The binder covered a surface of a bacterial short-chain dehydrogenase formed by the N-terminal strand of the target chain, a neighbouring helix and the adjoining loops. The structures and binding effects described here were computed estimates, and all would need confirming by experiment.

Target sequence: MLVNNAGYTNPVPLQQVKMADFEKTINVNLYGPFTIVKTLLNRGNRFDLIVNIASTAGINGRSGWLTYSASKAAVINMSQVMREELSIYGTRVVCLSPGRTATDLRKTLAPDEDPSTIMQPEHVAQVINTMSSPVGRFIDSENIVVRQ

Starting binder, an 86-residue miniprotein: SDWEAVGISASADNVDLIEKLLDLILDNANASEEELAKKVAKLISESSSSSSSSSSSYVSVTKTDDSISVEVKSDDDSFDITLKRR

Modelled complex:
Amino acid sequence: MLVNNAGYTNPVPLQQVKMADFEKTINVNLYGPFTIVKTLLNRGNRFDLIVNIASTAGINGRSGWLTYSASKAAVINMSQVMREELSIYGTRVVCLSPGRTATDLRKTLAPDEDPSTIMQPEHVAQVINTMSSPVGRFIDSENIVVRQ
Amino acid sequence: SDWEAVGISASADNVDLIEKLLDLILDNANASEEELAKKVAKLISESSSSSSSSSSSYVSVTKTDDSISVEVKSDDDSFDITLKRR
């Protein structure tokens, strides 16, 4: 099993987005996971399961999260193509799109939010473990939303 | 090869470094813990042309009989890879 868990965000209004920061967002959130999968497959690694972590922001973006939302939308679609191409090797590809989760990234996005009132990173990890389990083989979804 | 990647977490702006680091670790998976750590540290040092805090770099390599864990942290960049013996 391979888990691609990358996240960077710098929330600003559209007109204040710096191009270098947009490039960083794309490099971290999209090109990083792509490069990992490409490099490992080219080195002869094979996986029974690849899990790409996107976000509900990739499905429904929010004001101030333009670059982050765009990057996570691209991860969702990239995962669909990976799933199709890698199925001939018996590789499952699943995109997980978590909602509000008490991460360091979320502290930056919502500094006034009480982290105890939202999903914990352990809850997302439990979903990943379910996908890797025998019963998880019956879950054949391209994108799985994980929220409370 | 006797080793396969099982877990990777990368939050790095330098995409080329990710590829180089993976290649280095996979090419040297059978090396000693100290030798692998030296090679990883050298790669990080050679790839760092940053104008900011060079003292924030961190490299940790942990080997067991059946696993290798490599952790790299440098400013805002992080990289974690775990290999398991096949």
């Amino acid at each position: 099993m391979l888990v691609n868990n990358a996240g960077y965000t710098n929330p600003v209004p559209l007109q204040q987005v710096k191009m270098a920061d947009f490039e960083k967002t794309i490099n971290v959130n999209l090109y990083g996971p792509f490069t990992i999968v490409k490099t490992l497959l080219n080195r002869g690694n094979r996986f029974d399961l690849i899990v790409n972590i996107a976000s509900t922001a990739g499905i429904n973006g929010r004001s101030g999260w333009l670059t982050y939302s765009a990057s996570k939308a691209a991860v969702i679609n990239m995962s669909q193509v990976m799933r199709e191409e890698l199925s001939i090797y018996g590789t499952r590809v699943v995109c997980l799109s978590p909602g509000r989760t008490a991460t360091d990234l979320r502290k930056t996005l919502a500094p006034d939010e009480d982290p105890s009132t939202i999903m914990q990173p352990e809850h997302v990890a439990q979903v990943i473990n379910t996908m890797s389990s025998p019963v998880g083989r019956f879950i054949d979804s391209e994108n799985i939303v994980v929220r409370q | 090869s006797d080793w396969e990647a099982v877990g990777i977490s990368a939050s790095a702006d330098n995409v080329d470094l990710i590829e180089k680091l993976l290649d280095l670790i996979l090419d040297n998976a059978n090396a000693s813990e100290e030798e692998l750590a030296k090679k990883v540290a050298k790669l990080i040092s050679e790839s760092s042309s940053s104008s900011s805090s060079s003292s924030s770099s961190y490299v940790s390599v942990t080997k067991t009989d059946d696993s290798i864990s490599v952790e790299v942290k440098s400013d805002d960049d992080s990289f974690d890879i775990t290999l398991k013996r096949r």

The binder's first strand lay beside the target's strand, with its Ile8 against the target's Leu2, Ile36 and Leu40. Its first helix ran along the target's helix, presenting Val15, Ile18, Leu22 and Leu26, while its Asp23 and Asp27 formed salt bridges with the target's Arg43. Each design was built on the best one so far, the working design, and compared with it.

The replacement I18L gave a looser predicted binder than the working design. In the binder's helix, Ile18 had rested against the target's Ile36, and leucine reached Gly32 as well. However, the binder's Ile8 and Leu22 lost the target's Leu40, and its Asp76 lost a salt bridge to Lys24. Moving the side-chain branch may have disturbed the surrounding fit.

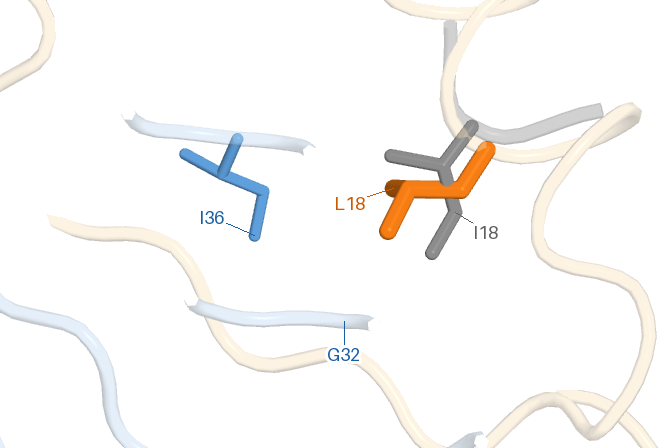
I18L beside the target's Gly32 and Ile36, with the old side chain in gray, the new one in orange and target residues in blue. These views use one predicted model apiece and draw its polar contacts as dashes; the text goes by what most predictions agree on, which may be fewer bonds.

For E19D, the model indicated impaired binding. Glu19, in the same helix, had only grazed the target's Thr35 and Thr39, whereas the shorter aspartate lay against Thr35 and hydrogen-bonded to Thr39. That gain apparently did not offset the loss, once again, of the binder's contacts from Leu22 to Leu40 and from Asp76 to Lys24.

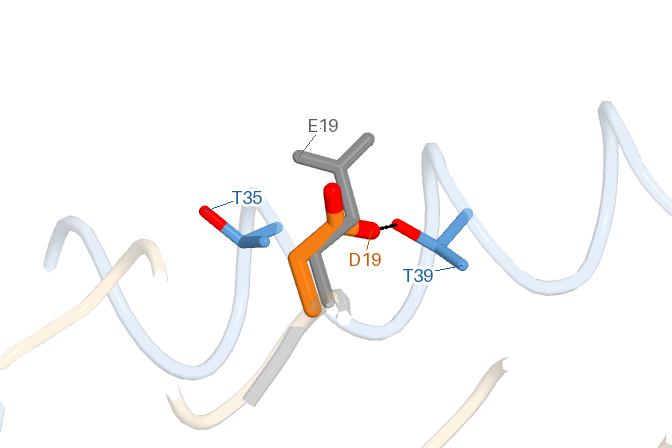
E19D with the target's Thr35 and Thr39.

The predicted consequence of L26Q was greatly weakened binding. The binder's Leu26 had lain against the target's Arg43, and with glutamine the complex could not be modelled reliably. Arginine has a hydrocarbon stem beneath its charged tip, which leucine probably covered better than a polar amide could.

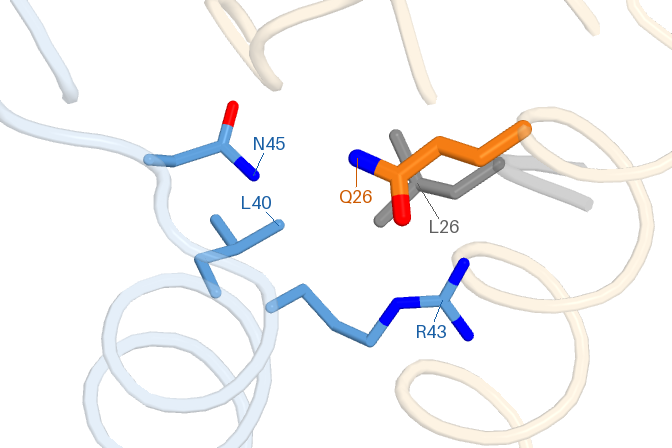
L26Q, laid onto the earlier design's pose, near the target's Leu40, Arg43 and Asn45.

With V6I, the binder was predicted to hold the target about as tightly as before, and the replacement was not kept. Val6, in the binder's strand, only skimmed the target's Met1 and Leu2. Isoleucine added a similarly faint approach to Val3, so its extra carbon seemed to have little to press against.

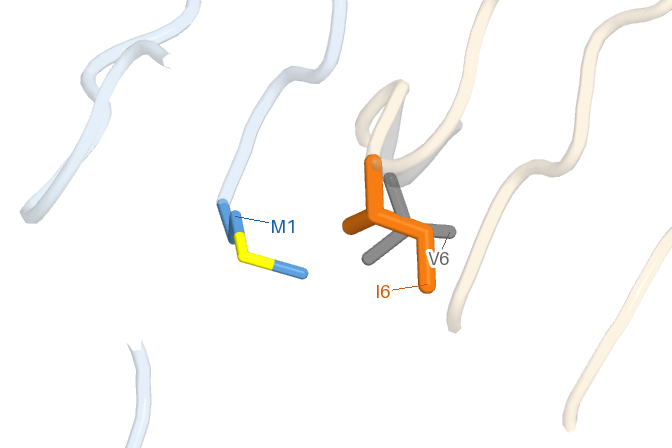
V6I next to the target's Met1.

Modelling of I18G pointed to severely impaired binding. No dependable arrangement of the complex emerged. Glycine removed the side chain that had met the target's Ile36, and it also tends to destabilise helices; either effect could have contributed.

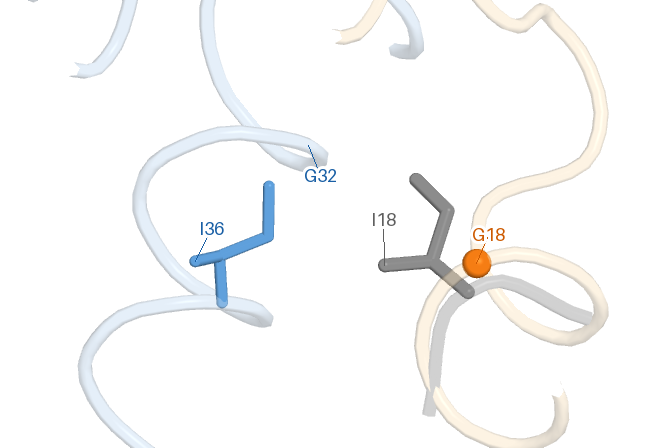
I18G opposite the target's Gly32 and Ile36.

E19Y weakened predicted binding. Tyrosine settled against the target's Thr39, which glutamate had scarcely reached, but the binder's Leu22 parted from the target's Leu40. As with aspartate, a closer local contact came with a loss further along the helix.

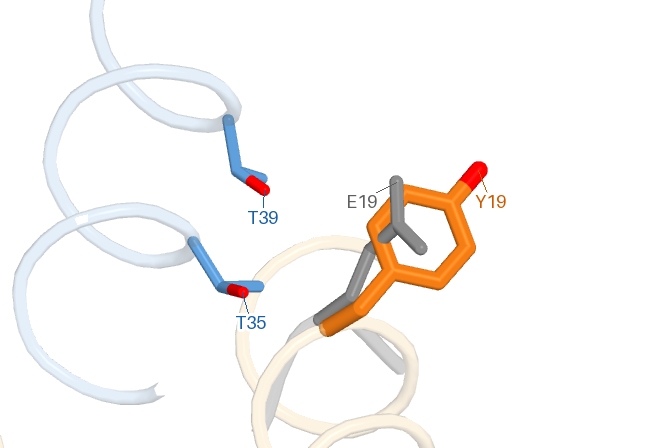
E19Y near the target's Thr35 and Thr39.

A10Q produced a far tighter predicted binder and became the working design. In the binder's strand, Ala10 had made only glancing contact with the target's Asn5, Ala6 and Ile36. Glutamine paired its backbone with that of Asn5, while its side chain hydrogen-bonded to the backbone of the target's Val28. The binder's Glu4 and Val6 gained backbone bonds to the target's Met1, and Val6 met Leu2, although the binder's Ala5 and Ile8 gave up some hydrophobic contacts. Glutamine appeared to tether the strand to the target's helix and favour more extensive strand pairing.

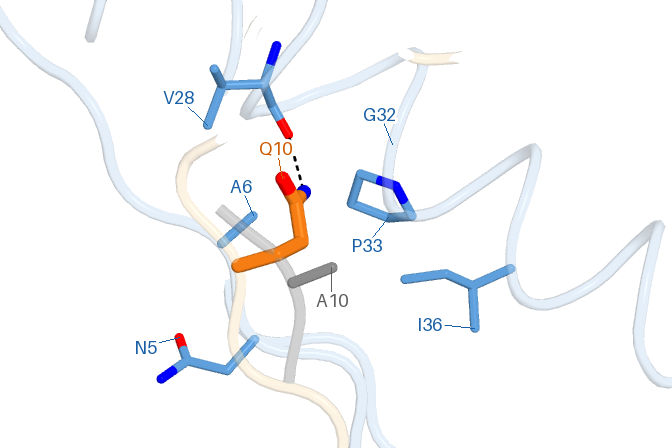
A10Q among the target's Asn5, Ala6, Val28 and Ile36.

For Q10R, the model returned strongly impaired binding. Arginine kept the hydrogen bond to the target's Val28 but lost the backbone pairing with Asn5, and the binder's Glu4 and Val6 also lost contacts. Reaching Val28 was evidently not enough, perhaps because the longer, charged side chain pushed the strand out of position.

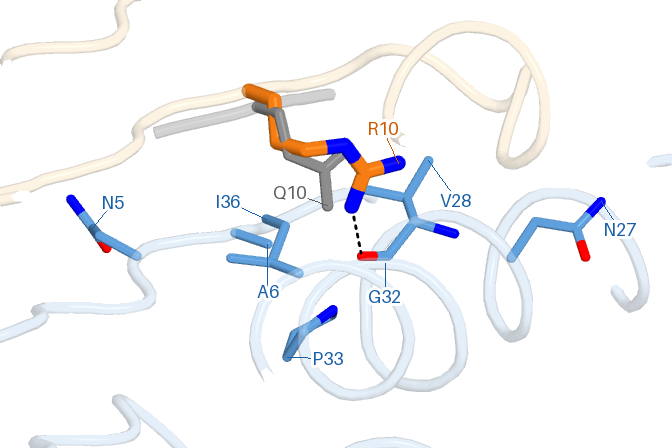
Q10R with the target's Asn5, Asn27, Val28 and Ile36.

On the A10Q background, the expected consequence of E19Y was much weaker binding. The binder's Glu19 now lay against the target's Thr39, and tyrosine did the same. The contacts did not explain the difference.

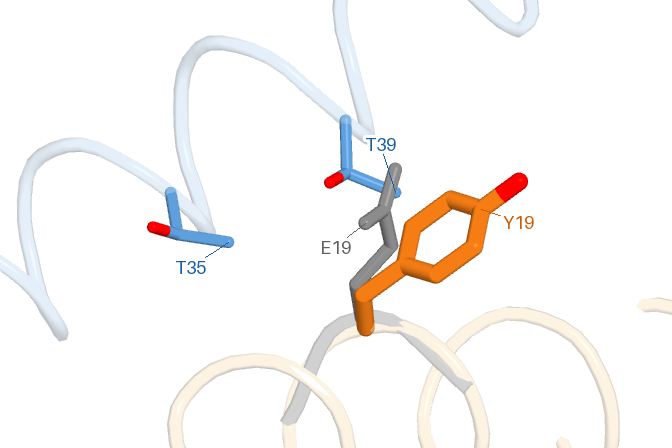
E19Y on the A10Q background, beside the target's Thr35 and Thr39.

The design carrying V15A was a looser binder in the prediction. Near the start of the binder's helix, Val15 had touched the target's Asn27, Tyr31 and Thr35, of which alanine retained only Thr35. The binder's Glu4 and Val6 also lost their backbone bonds to the target's Met1. Valine's branched bulk was probably needed to span this patch.

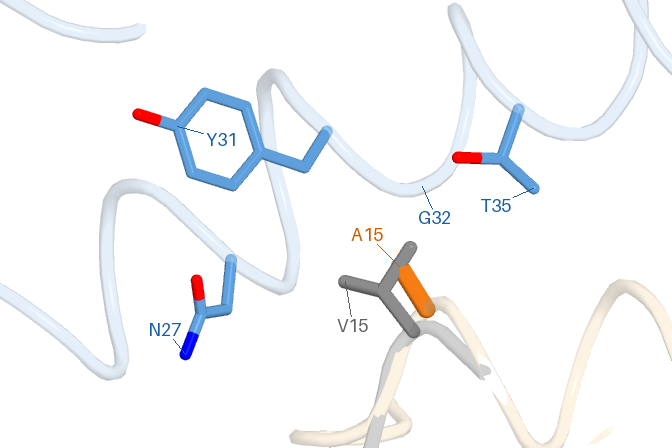
V15A facing the target's Asn27, Tyr31 and Thr35.

Modelling of Q10F indicated greatly impaired binding. Phenylalanine kept the backbone pairing with the target's Asn5, added pairing with Gly7, and nestled among Ala6, Val28, Gly32, Pro33 and Ile36. Its ring could not hydrogen-bond to the Val28 backbone, however, and broader hydrophobic contact seemed a poor substitute for satisfying that polar group.

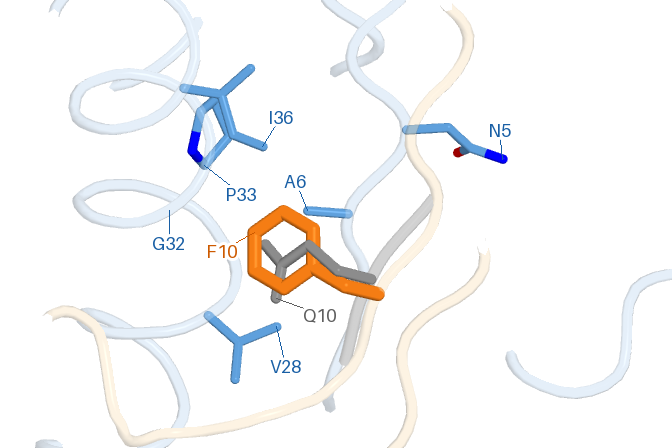
Q10F surrounded by the target's Ala6, Val28, Gly32, Pro33 and Ile36.

D13S led to weakened binding in the model. From the loop between the binder's strand and helix, Asp13 had touched the target's Lys24 and bonded to Asn27 through both backbone and side chain. Serine preserved all but the side-chain bond. Losing that bond, and a negative charge near the lysine, plausibly accounted for the decline.

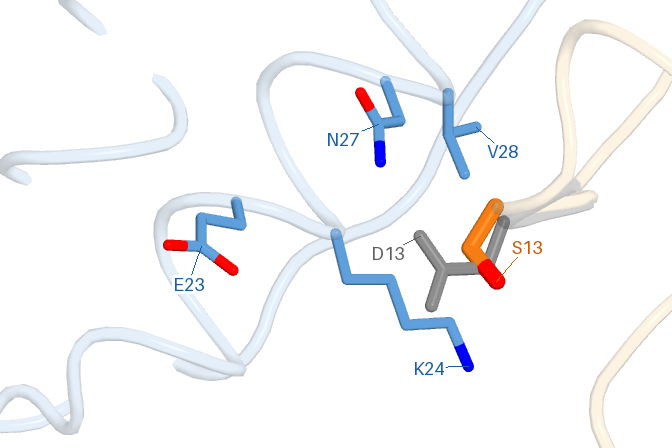
D13S near the target's Lys24 and Asn27.

S11F yielded a far looser predicted binder. Ser11, in the binder's strand, had hydrogen-bonded to the backbone of the target's Gly7, whereas phenylalanine merely leaned on that residue. The binder's Glu4 and Val6 again lost their pairing with the target's Met1, suggesting that the small hydroxyl side chain helped keep the whole strand seated.

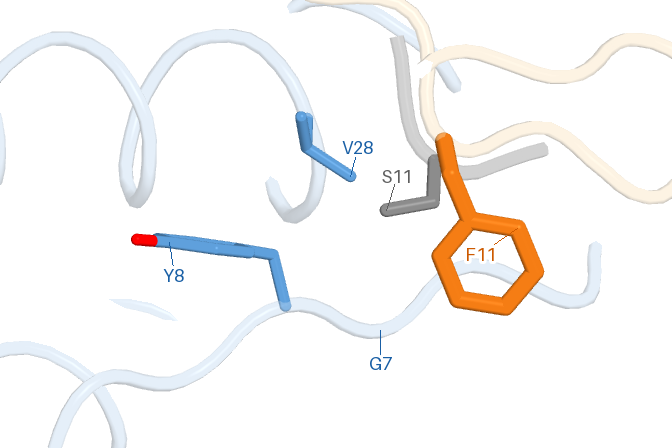
S11F beside the target's Gly7 and Tyr8.

The computed result for Q10S was heavily impaired binding. Serine maintained the backbone pairing with the target's Asn5 but lost the bond to Val28, presumably being too short, and the binder's pairing with Met1 disappeared. Of the residues tried here, only glutamine engaged both Asn5 and Val28 through hydrogen bonds, a likely reason for its advantage.

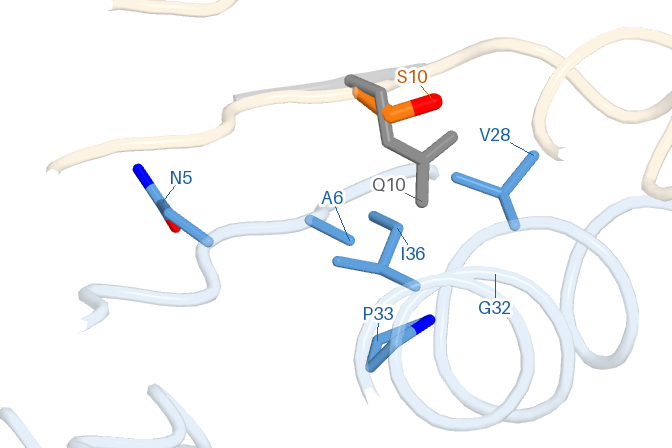
Q10S with the target's Asn5, Ala6 and Val28.

The predicted consequence of I18E was sharply weakened binding. The model could not place this binder on the target with any certainty. A carboxylate facing the target's Ile36 would be costly to withdraw from water, which, together with the leucine and glycine results, suggested that both shape and hydrophobicity mattered here.

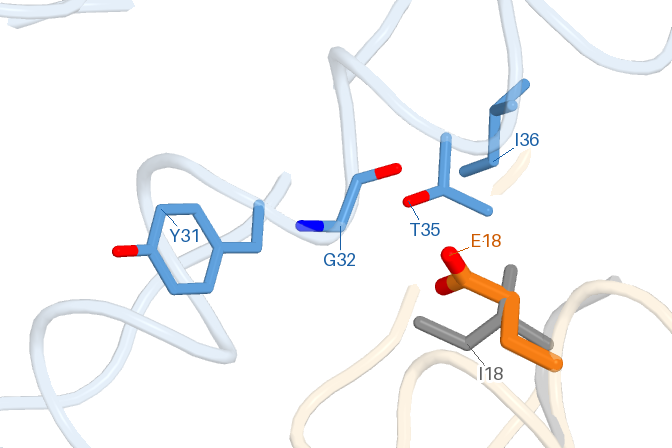
I18E near the target's Tyr31, Gly32, Thr35 and Ile36.

V6I, made on the A10Q background, gave a tighter predicted binder and was carried forward. The binder's Val6 now paired with the backbone of the target's Met1 and Val3 and sat against Leu2 and Phe47. Isoleucine kept these contacts and extended to Leu40. The previously neutral replacement probably helped because the strand now held it within a hydrophobic cluster.

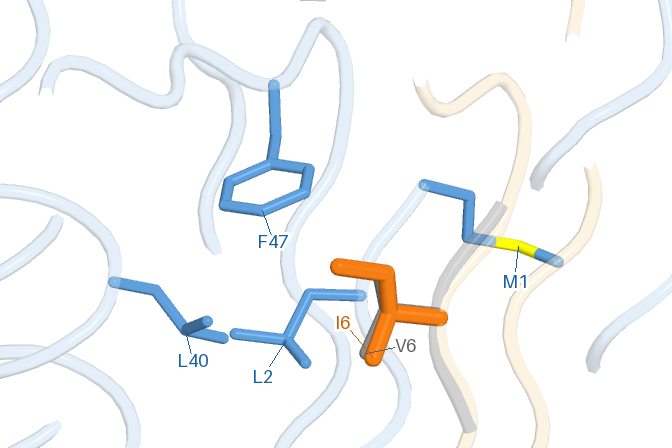
V6I on the A10Q background, among the target's Met1, Leu2, Leu40 and Phe47.

The best design overall was V6I/A10Q, which had a confidently modelled interface and was predicted to bind far better than the starting binder.

Final sequence: SDWEAIGISQSADNVDLIEKLLDLILDNANASEEELAKKVAKLISESSSSSSSSSSSYVSVTKTDDSISVEVKSDDDSFDITLKRR

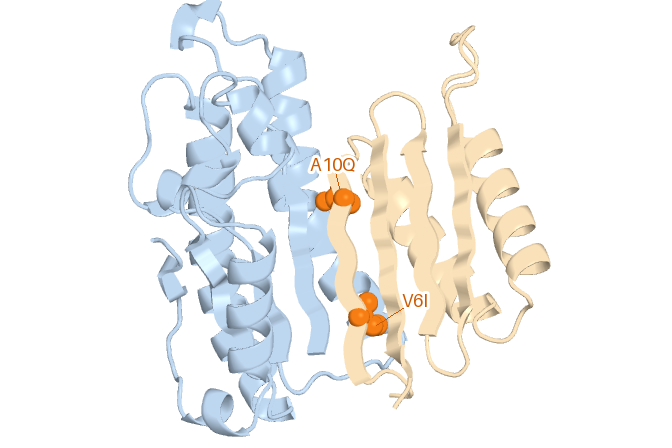
The final complex, with the target in pale blue, the binder in pale orange and the side chains changed by V6I/A10Q as orange spheres.

Taken together, the predictions favoured a binder strand paired with the target's backbone from Met1 to Asn5 and secured by polar side chains: glutamine at binder position 10 for the Val28 backbone, and serine at 11 for the Gly7 backbone. With that pairing established, isoleucine at 6 suited the target's Leu2, Leu40 and Phe47. In the binder's loop, aspartate at 13 suited the target's Lys24 and Asn27.

Along the binder's helix, the preference was for aliphatic side chains of matching shape: valine at 15 against the target's Tyr31 and its neighbours, isoleucine at 18 against Ile36, and leucine at 26 against Arg43, with glutamate retained at 19. The binder's Ile8 and Leu22 supplied further hydrophobic contact, and its Asp23 and Asp27 complemented Arg43, although none of these was varied. The predictions disfavoured aromatic rings at 10, 11 and 19, arginine at 10, shortened side chains at 10, 13, 15 and 19, leucine, glycine or glutamate at 18, and glutamine at 26. Extra local contact was a poor guide when it displaced a hydrogen bond or loosened the fit elsewhere.